# A helical minibinder against a CdiI immunity protein

The target was a CdiI immunity protein domain-containing protein from Amycolatopsis.

Target sequence: MTEFERYLRRAAEYHDDHPDQREGQAAFNQLKRERPDLAAEIRGTDLDPFDDSERLPAFLDHLATRMTRTVHLHPGKATA

Starting binder, 65 residues: MKELKKFALKYIDENADKLSQAERKGLYLFAVFAGSKVFEKMFRELFSESAKRAVNKAIELYKAQ

Here is the predicted structure of the unmutated complex.
């Protein structure tokens, strides 16, 4: 699976745990957890969905181009 | 909504060898965002015809179960 696909699964799980957050807010917060470098690049730009979930299509399209590595859903390491 | 999410993810896993990259991307986005205004916009504006057909087929199969 690609890094982007794993991100999408994890973003859905994150939002289930934080149901009060908007869709764009949850998606951005999960990116910040996985790829703080990308989150820093996007924050405050027109791609930033945090306060405007209508930006999610452009945000996700951008991530799909940047998160292309093959990864495993459960890499077998503890995270904190 | 959980059942729909689980079905879509299972469908992707069972059909991965038969699905193009565009179809998988579309199905993942469906699995995550189905039922939201964001998904309707993405479906209309960003999905290829093949991705749209893959999502519609998954919905049809879900309803048939």
């Amino acid at each position: 699976m690609t890094e982007f696909e794993r991100y999408l699964r994890r973003a859905a799980e994150y939002h289930d745990d934080h149901p009060d957050q908007r869709e764009g807010q949850a998606a951005f917060n999960q990116l910040k957890r996985e790829r703080p470098d990308l989150a820093a690049e996007i924050r405050g730009t027109d791609l930033d969905p945090f306060d405007d979930s209508e930006r999610l299509p452009a945000f996700l399209d951008h991530l799909a181009t940047r998160m292309t590595r093959t990864v495993h859903l459960h890499p077998g390491k503890a995270t904190a | 909504m959980k059942e729909l999410k689980k079905f879509a993810l299972k469908y992707i896993d069972e059909n991965a060898d038969k699905l193009s990259q565009a179809e998988r991307k579309g199905l993942y986005l469906f699995a995550v965002f189905a039922g939201s205004k964001v998904f309707e916009k993405m479906f209309r504006e960003l999905f290829s015809e093949s991705a749209k057909r893959a999502v519609n087929k998954a919905i049809e199969l879900y309803k048939a179960q």

The site was mostly helical. Its nonpolar surface included target Phe4, Leu8, Ala12, Leu56, Pro57 and Leu60, and its charged residues included Glu5, Arg9, Asp16 and Asp61. The binder met it with three helices.

All structures and binding effects described here were computed, and none should be taken as an experimental result. Each design was made from and compared with the baseline, meaning the best design up to that point. Edits always refer to binder residues.

## Helices 2 and 3 along the nonpolar surface

The first design combined Ala22Glu and Leu46Asp and was predicted to strengthen binding. Position 22, in helix 2, had no lasting contact with the target in either form. In helix 3, Leu46 had rested against target Pro57, which the aspartate only grazed, while binder Ser36 gained a contact with target Glu23. These contacts did not clearly explain the gain, and neither edit could be credited alone. Both entered the baseline.

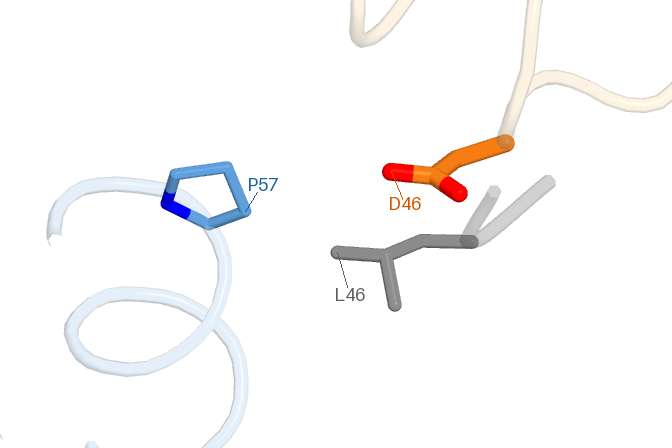
Leu46Asp beside target Pro57, with the old side chain in gray, the new one in orange and the target in blue. Only one of the repeated predictions is pictured each time, with dashes for its possible hydrogen bonds; the discussion ignores those that don't recur across predictions.

Ala31Ile with Lys41Thr was predicted to weaken binding. Isoleucine at position 31 in helix 2 only brushed target Ala12, as alanine had, and position 41 in helix 3 had no persistent partner in the baseline or the new design. Binder Ser36 lost its contact with target Glu23. Both new residues were beta-branched, so a cost in helix stability was one possible cause.

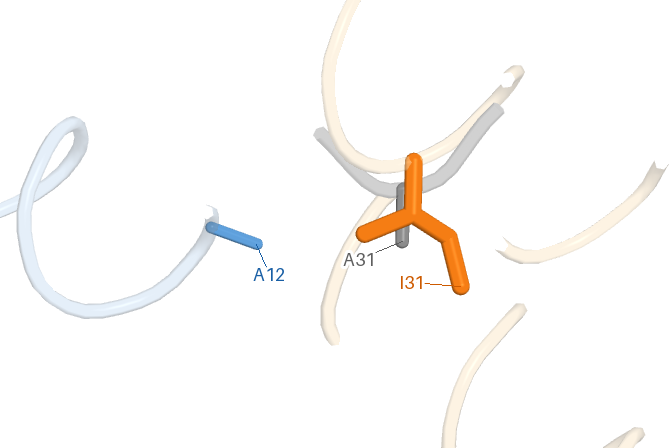
Ala31Ile near target Ala12.

Met42Asn, in helix 3, weakened predicted binding. Methionine had lain across target Pro57 and Leu60, whereas the shorter, polar asparagine reached only Pro57. Binder Ser36 gained a hydrogen bond to target Glu23, but this apparently did not repay the lost nonpolar contact.

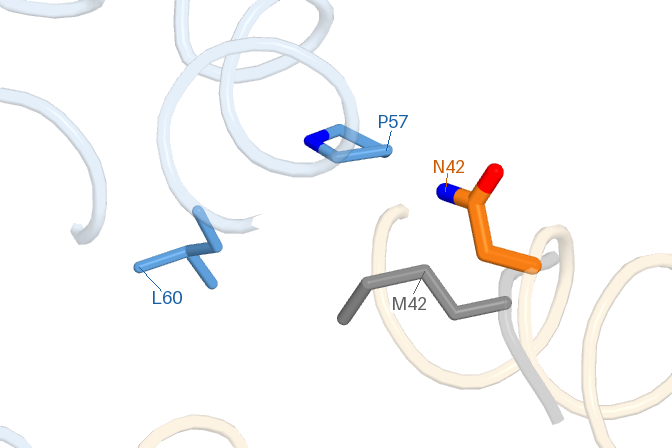
Met42Asn with target Pro57 and Leu60.

Pairing Leu29Met with Met42Tyr was expected to weaken binding. In helix 2, Met29 kept leucine's contact with target Leu8 and added Leu60. Tyr42 kept target Pro57 but exchanged Leu60 for Asp61, to which it hydrogen-bonded. Elsewhere, binder Lys5 gained a hydrogen bond to target His15, and binder Val38 traded target Leu56 for Glu54. The rigid ring may have fitted less well than flexible methionine, although the edits were not separated.

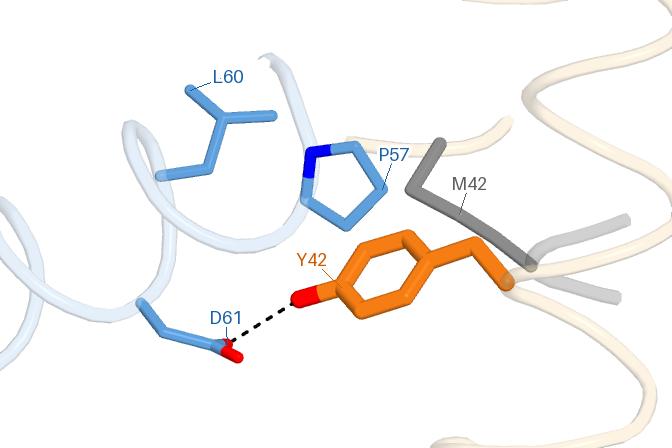
Met42Tyr among target Pro57, Leu60 and Asp61.

The helix 2 edit Tyr28Phe was predicted to weaken binding. The ring still lay against target Glu5, Leu8 and Arg9, but the hydrogen bond to Arg9 disappeared. Since these side chains differ only by a hydroxyl, that group probably helped the ring suit a patch that was partly charged and partly nonpolar.

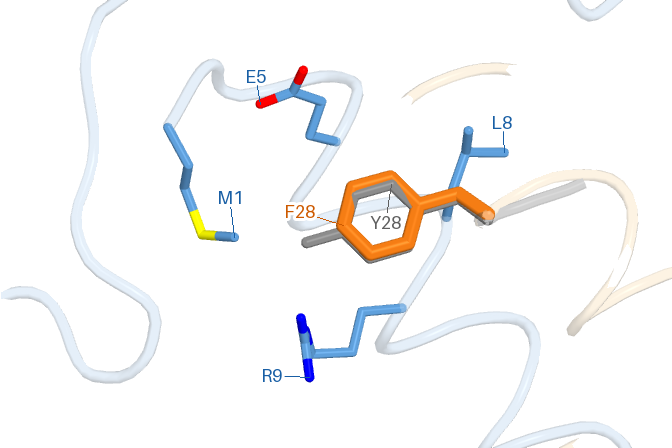
Tyr28Phe with target Met1, Glu5, Leu8 and Arg9.

With Met42Ala, computed binding weakened. The binder could not be placed reliably, so its new contacts were unknown. Alanine was presumably too short to cover target Pro57 and Leu60 as methionine had, in keeping with the asparagine result.

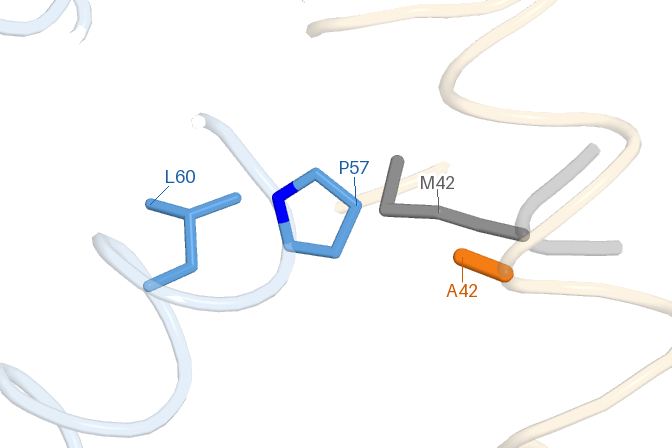
The site of Met42Ala, with target Pro57 and Leu60.

The design carrying Tyr28Asp and Leu29Met was predicted to weaken binding greatly. It yielded no trustworthy arrangement of the complex. In the baseline, both helix 2 positions touched target Leu8, and Tyr28 also met Glu5 and Arg9. Removing the ring and placing a negative charge near Glu5 was a plausible cause, though Leu29Met may have contributed.

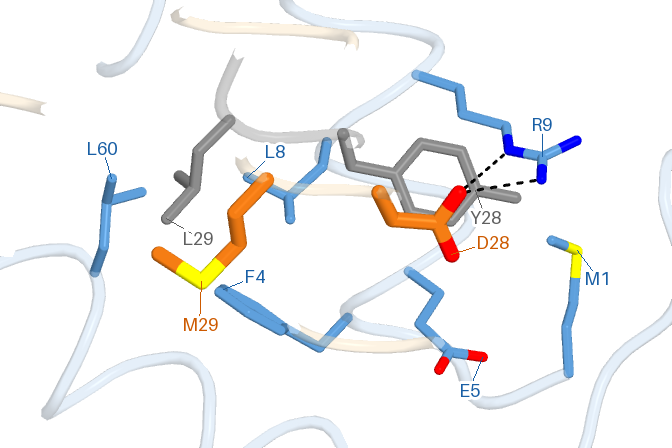
The sites of Tyr28Asp and Leu29Met, with target Met1, Phe4, Glu5, Leu8, Arg9 and Leu60.

Phe33Tyr, in helix 2, left predicted binding about the same. Either ring contacted target Glu23, Leu56 and Leu60, although binder Ser36 lost its contact with Glu23. The added hydroxyl seemed tolerated without bringing a benefit, and the baseline kept phenylalanine.

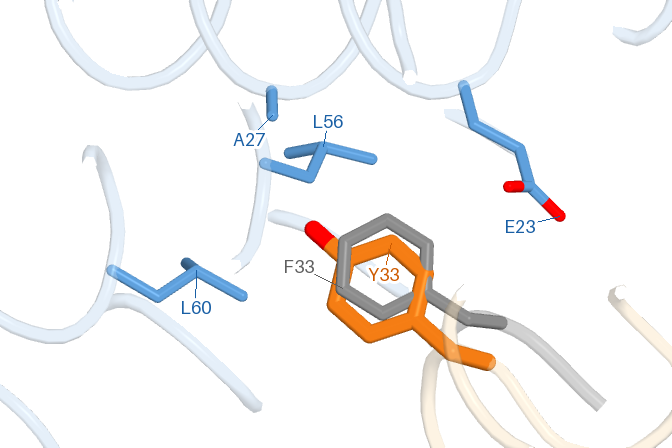
Phe33Tyr among target Glu23, Ala27, Leu56 and Leu60.

## Around target Arg9 and Ala12

In helix 1, Leu9Phe made little difference to modelled binding. Phenylalanine kept leucine's contact with target Arg9 and also reached Ala12, while binder Ser36 lost touch with target Glu23. The wider reach brought no net advantage, and the edit was not retained.

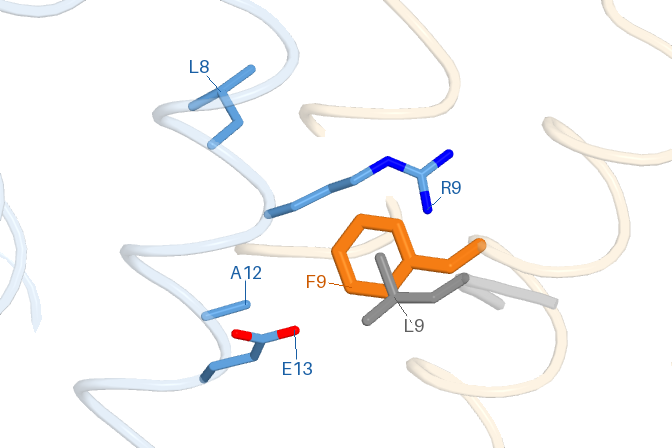
Leu9Phe near target Leu8, Arg9, Ala12 and Glu13.

Val32Ala, in helix 2, was predicted to strengthen binding greatly. Valine had touched target Leu8 and Ala12. Alanine touched only Ala12, but its binder neighbor Phe33 now reached target Ala27. The smaller side chain may have let the helix settle more snugly, and alanine's preference for helices may also have helped. This design became the baseline.

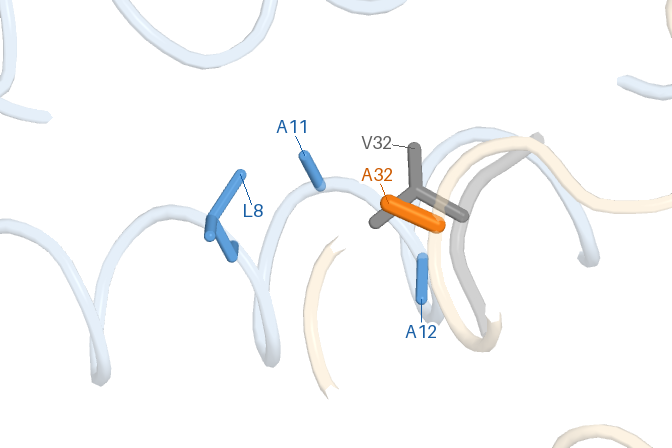
Val32Ala opposite target Leu8, Ala11 and Ala12.

Together, Asp13Tyr and Tyr28Phe sharply weakened predicted binding. In helix 1, Asp13 had formed a salt bridge with target Arg9, whereas tyrosine lay against target Leu73. Phe28 kept the contacts with target Glu5, Leu8 and Arg9 and added Met1. Tyr28 showed no hydrogen bond to Arg9 in this baseline, so the salt bridge was the more visible loss, but either edit could have contributed.

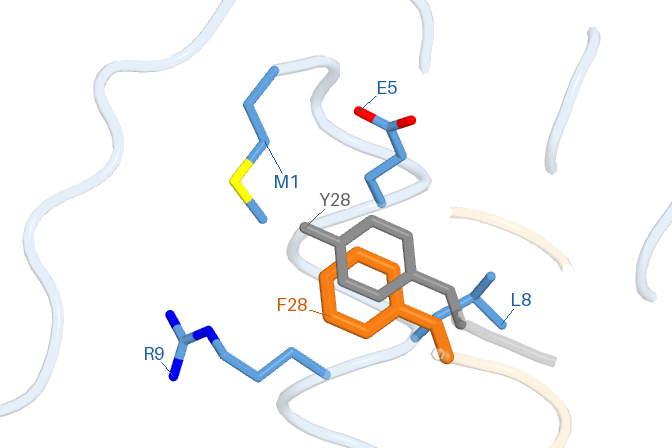
Tyr28Phe alongside target Met1, Glu5, Leu8 and Arg9.

Asp13Phe alone was predicted to weaken binding greatly. The salt bridge to target Arg9 vanished, and phenylalanine found no stable partner. Binder Lys2 also lost its salt bridge to target Asp16. Both aromatic replacements thus suggested that position 13 needed a negative charge to pair with the arginine.

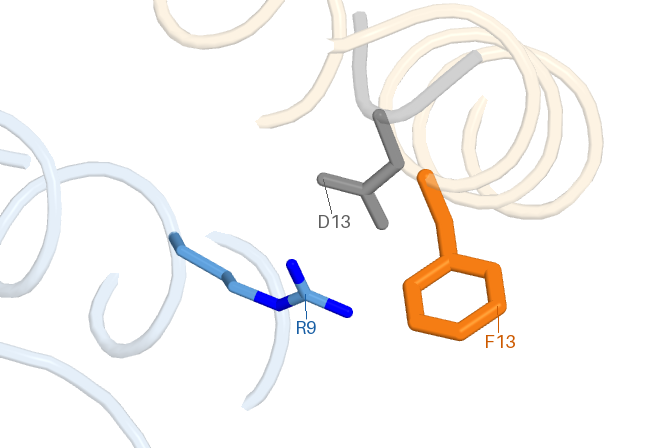
Asp13Phe near target Arg9.

Arg24Ala combined with Ala32Gln, both in helix 2, weakened computed binding by a wide margin. Ala24 still touched target Glu5 but could not keep arginine's salt bridge. Gln32 hydrogen-bonded to target His15 in place of alanine's contact with Ala12, and the binder moved on the target. Binder Leu9 switched from target Arg9 to Ala12, binder Gln21 and Lys25 gained target Phe4 and Leu60 respectively, and binder Lys2 left target Asp16. Crowding at position 32 would fit the earlier advantage of alanine over valine, but its effect could not be separated from the lost charge.

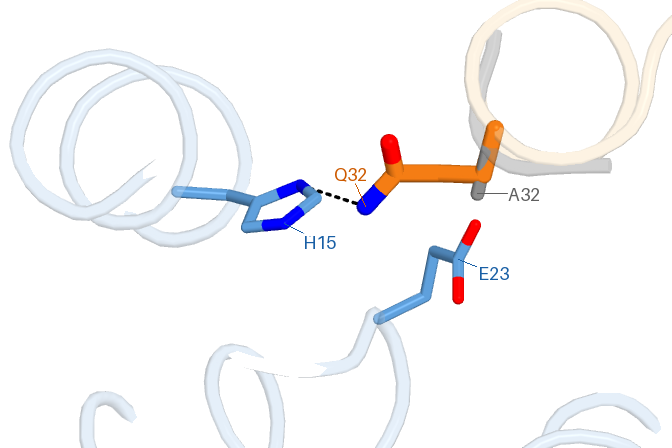
Ala32Gln with target His15 and Glu23, the old binder superimposed on the new pose.

## The rim of the site

Lys2Arg with Arg24Lys left predicted binding essentially unchanged. In helix 1, Arg2 preserved lysine's contact and salt bridge with target Asp16. In helix 2, Lys24 lost the salt bridge to target Glu5 and scarcely reached it. Either that bridge mattered little or the other edit compensated. Neither edit was carried forward.

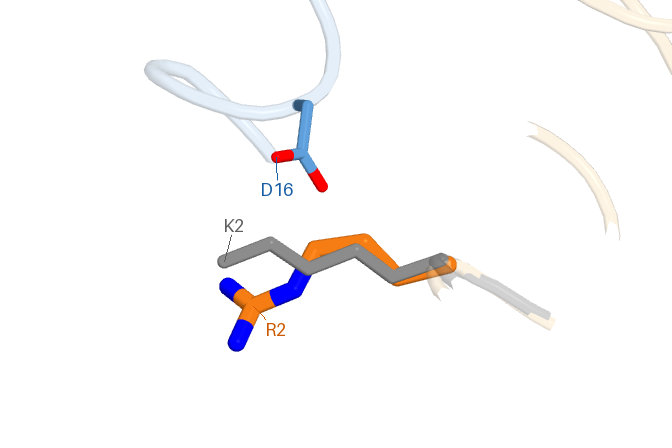
Lys2Arg beside target Asp16.

Val38Ser, in helix 3, was expected to weaken binding. Valine had nestled against target Ser53, Leu56 and Pro57. Serine kept the Leu56 and Pro57 contacts and hydrogen-bonded to the Ser53 backbone. A hydroxyl must give up bonds to water to make such a bond, so the gain probably did not offset the lost nonpolar surface.

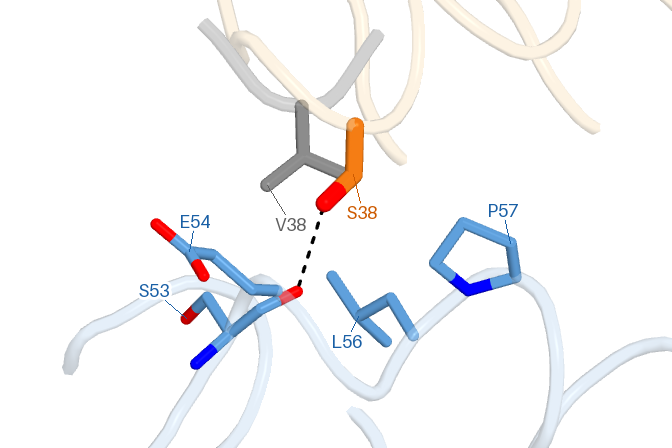
Val38Ser with target Ser53, Glu54, Leu56 and Pro57.

Lys25Glu, in helix 2, was predicted to strengthen binding. Both side chains lay against target Phe4. Binder Arg24 gained close contact with target Glu5, while binder Leu9 lost its contact with target Arg9. The starting design's salt bridge from Lys25 to target Asp61 was already absent from the baseline, so reversing the charge broke no such pair. Glutamate may have helped position Arg24, though the contacts did not settle the cause. The edit was kept.

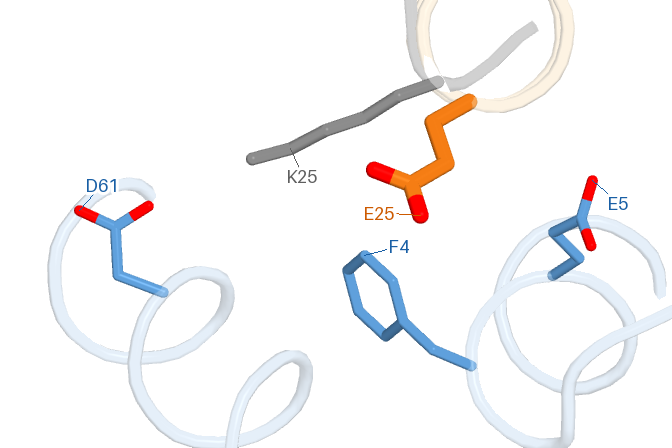
Lys25Glu near target Phe4, Glu5 and Asp61.

## The interface as a whole

That last design was the best overall. It carried Ala22Glu, Lys25Glu, Val32Ala and Leu46Asp, had a confidently modelled interface, and was predicted to bind much more strongly than the start.

Final binder: MKELKKFALKYIDENADKLSQEEREGLYLFAAFAGSKVFEKMFREDFSESAKRAVNKAIELYKAQ

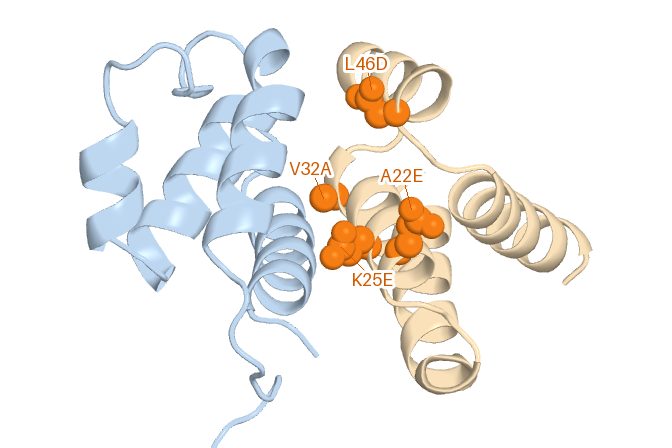
The final complex, with the target in pale blue, the binder in pale orange and side chains that differ from the start as orange spheres.

The predictions favored a close nonpolar fit along binder helix 2: a small alanine at position 32 opposite target Ala12, tyrosine at 28 across target Glu5, Leu8 and Arg9, and phenylalanine or tyrosine at 33 against target Leu56 and Leu60. Binder Leu29 covered target Leu8, though it was never edited alone. In helix 3, they favored a long, flexible methionine at 42 over target Pro57 and Leu60, and a nonpolar valine at 38.

Among the charged binder positions, they favored aspartate at 13 to pair with target Arg9 and glutamate over lysine at 25, while Arg24 remained paired with target Glu5. They argued against aromatic residues at 13, extra bulk at 32, short side chains at 42 and giving up nonpolar contact merely to add a hydrogen bond.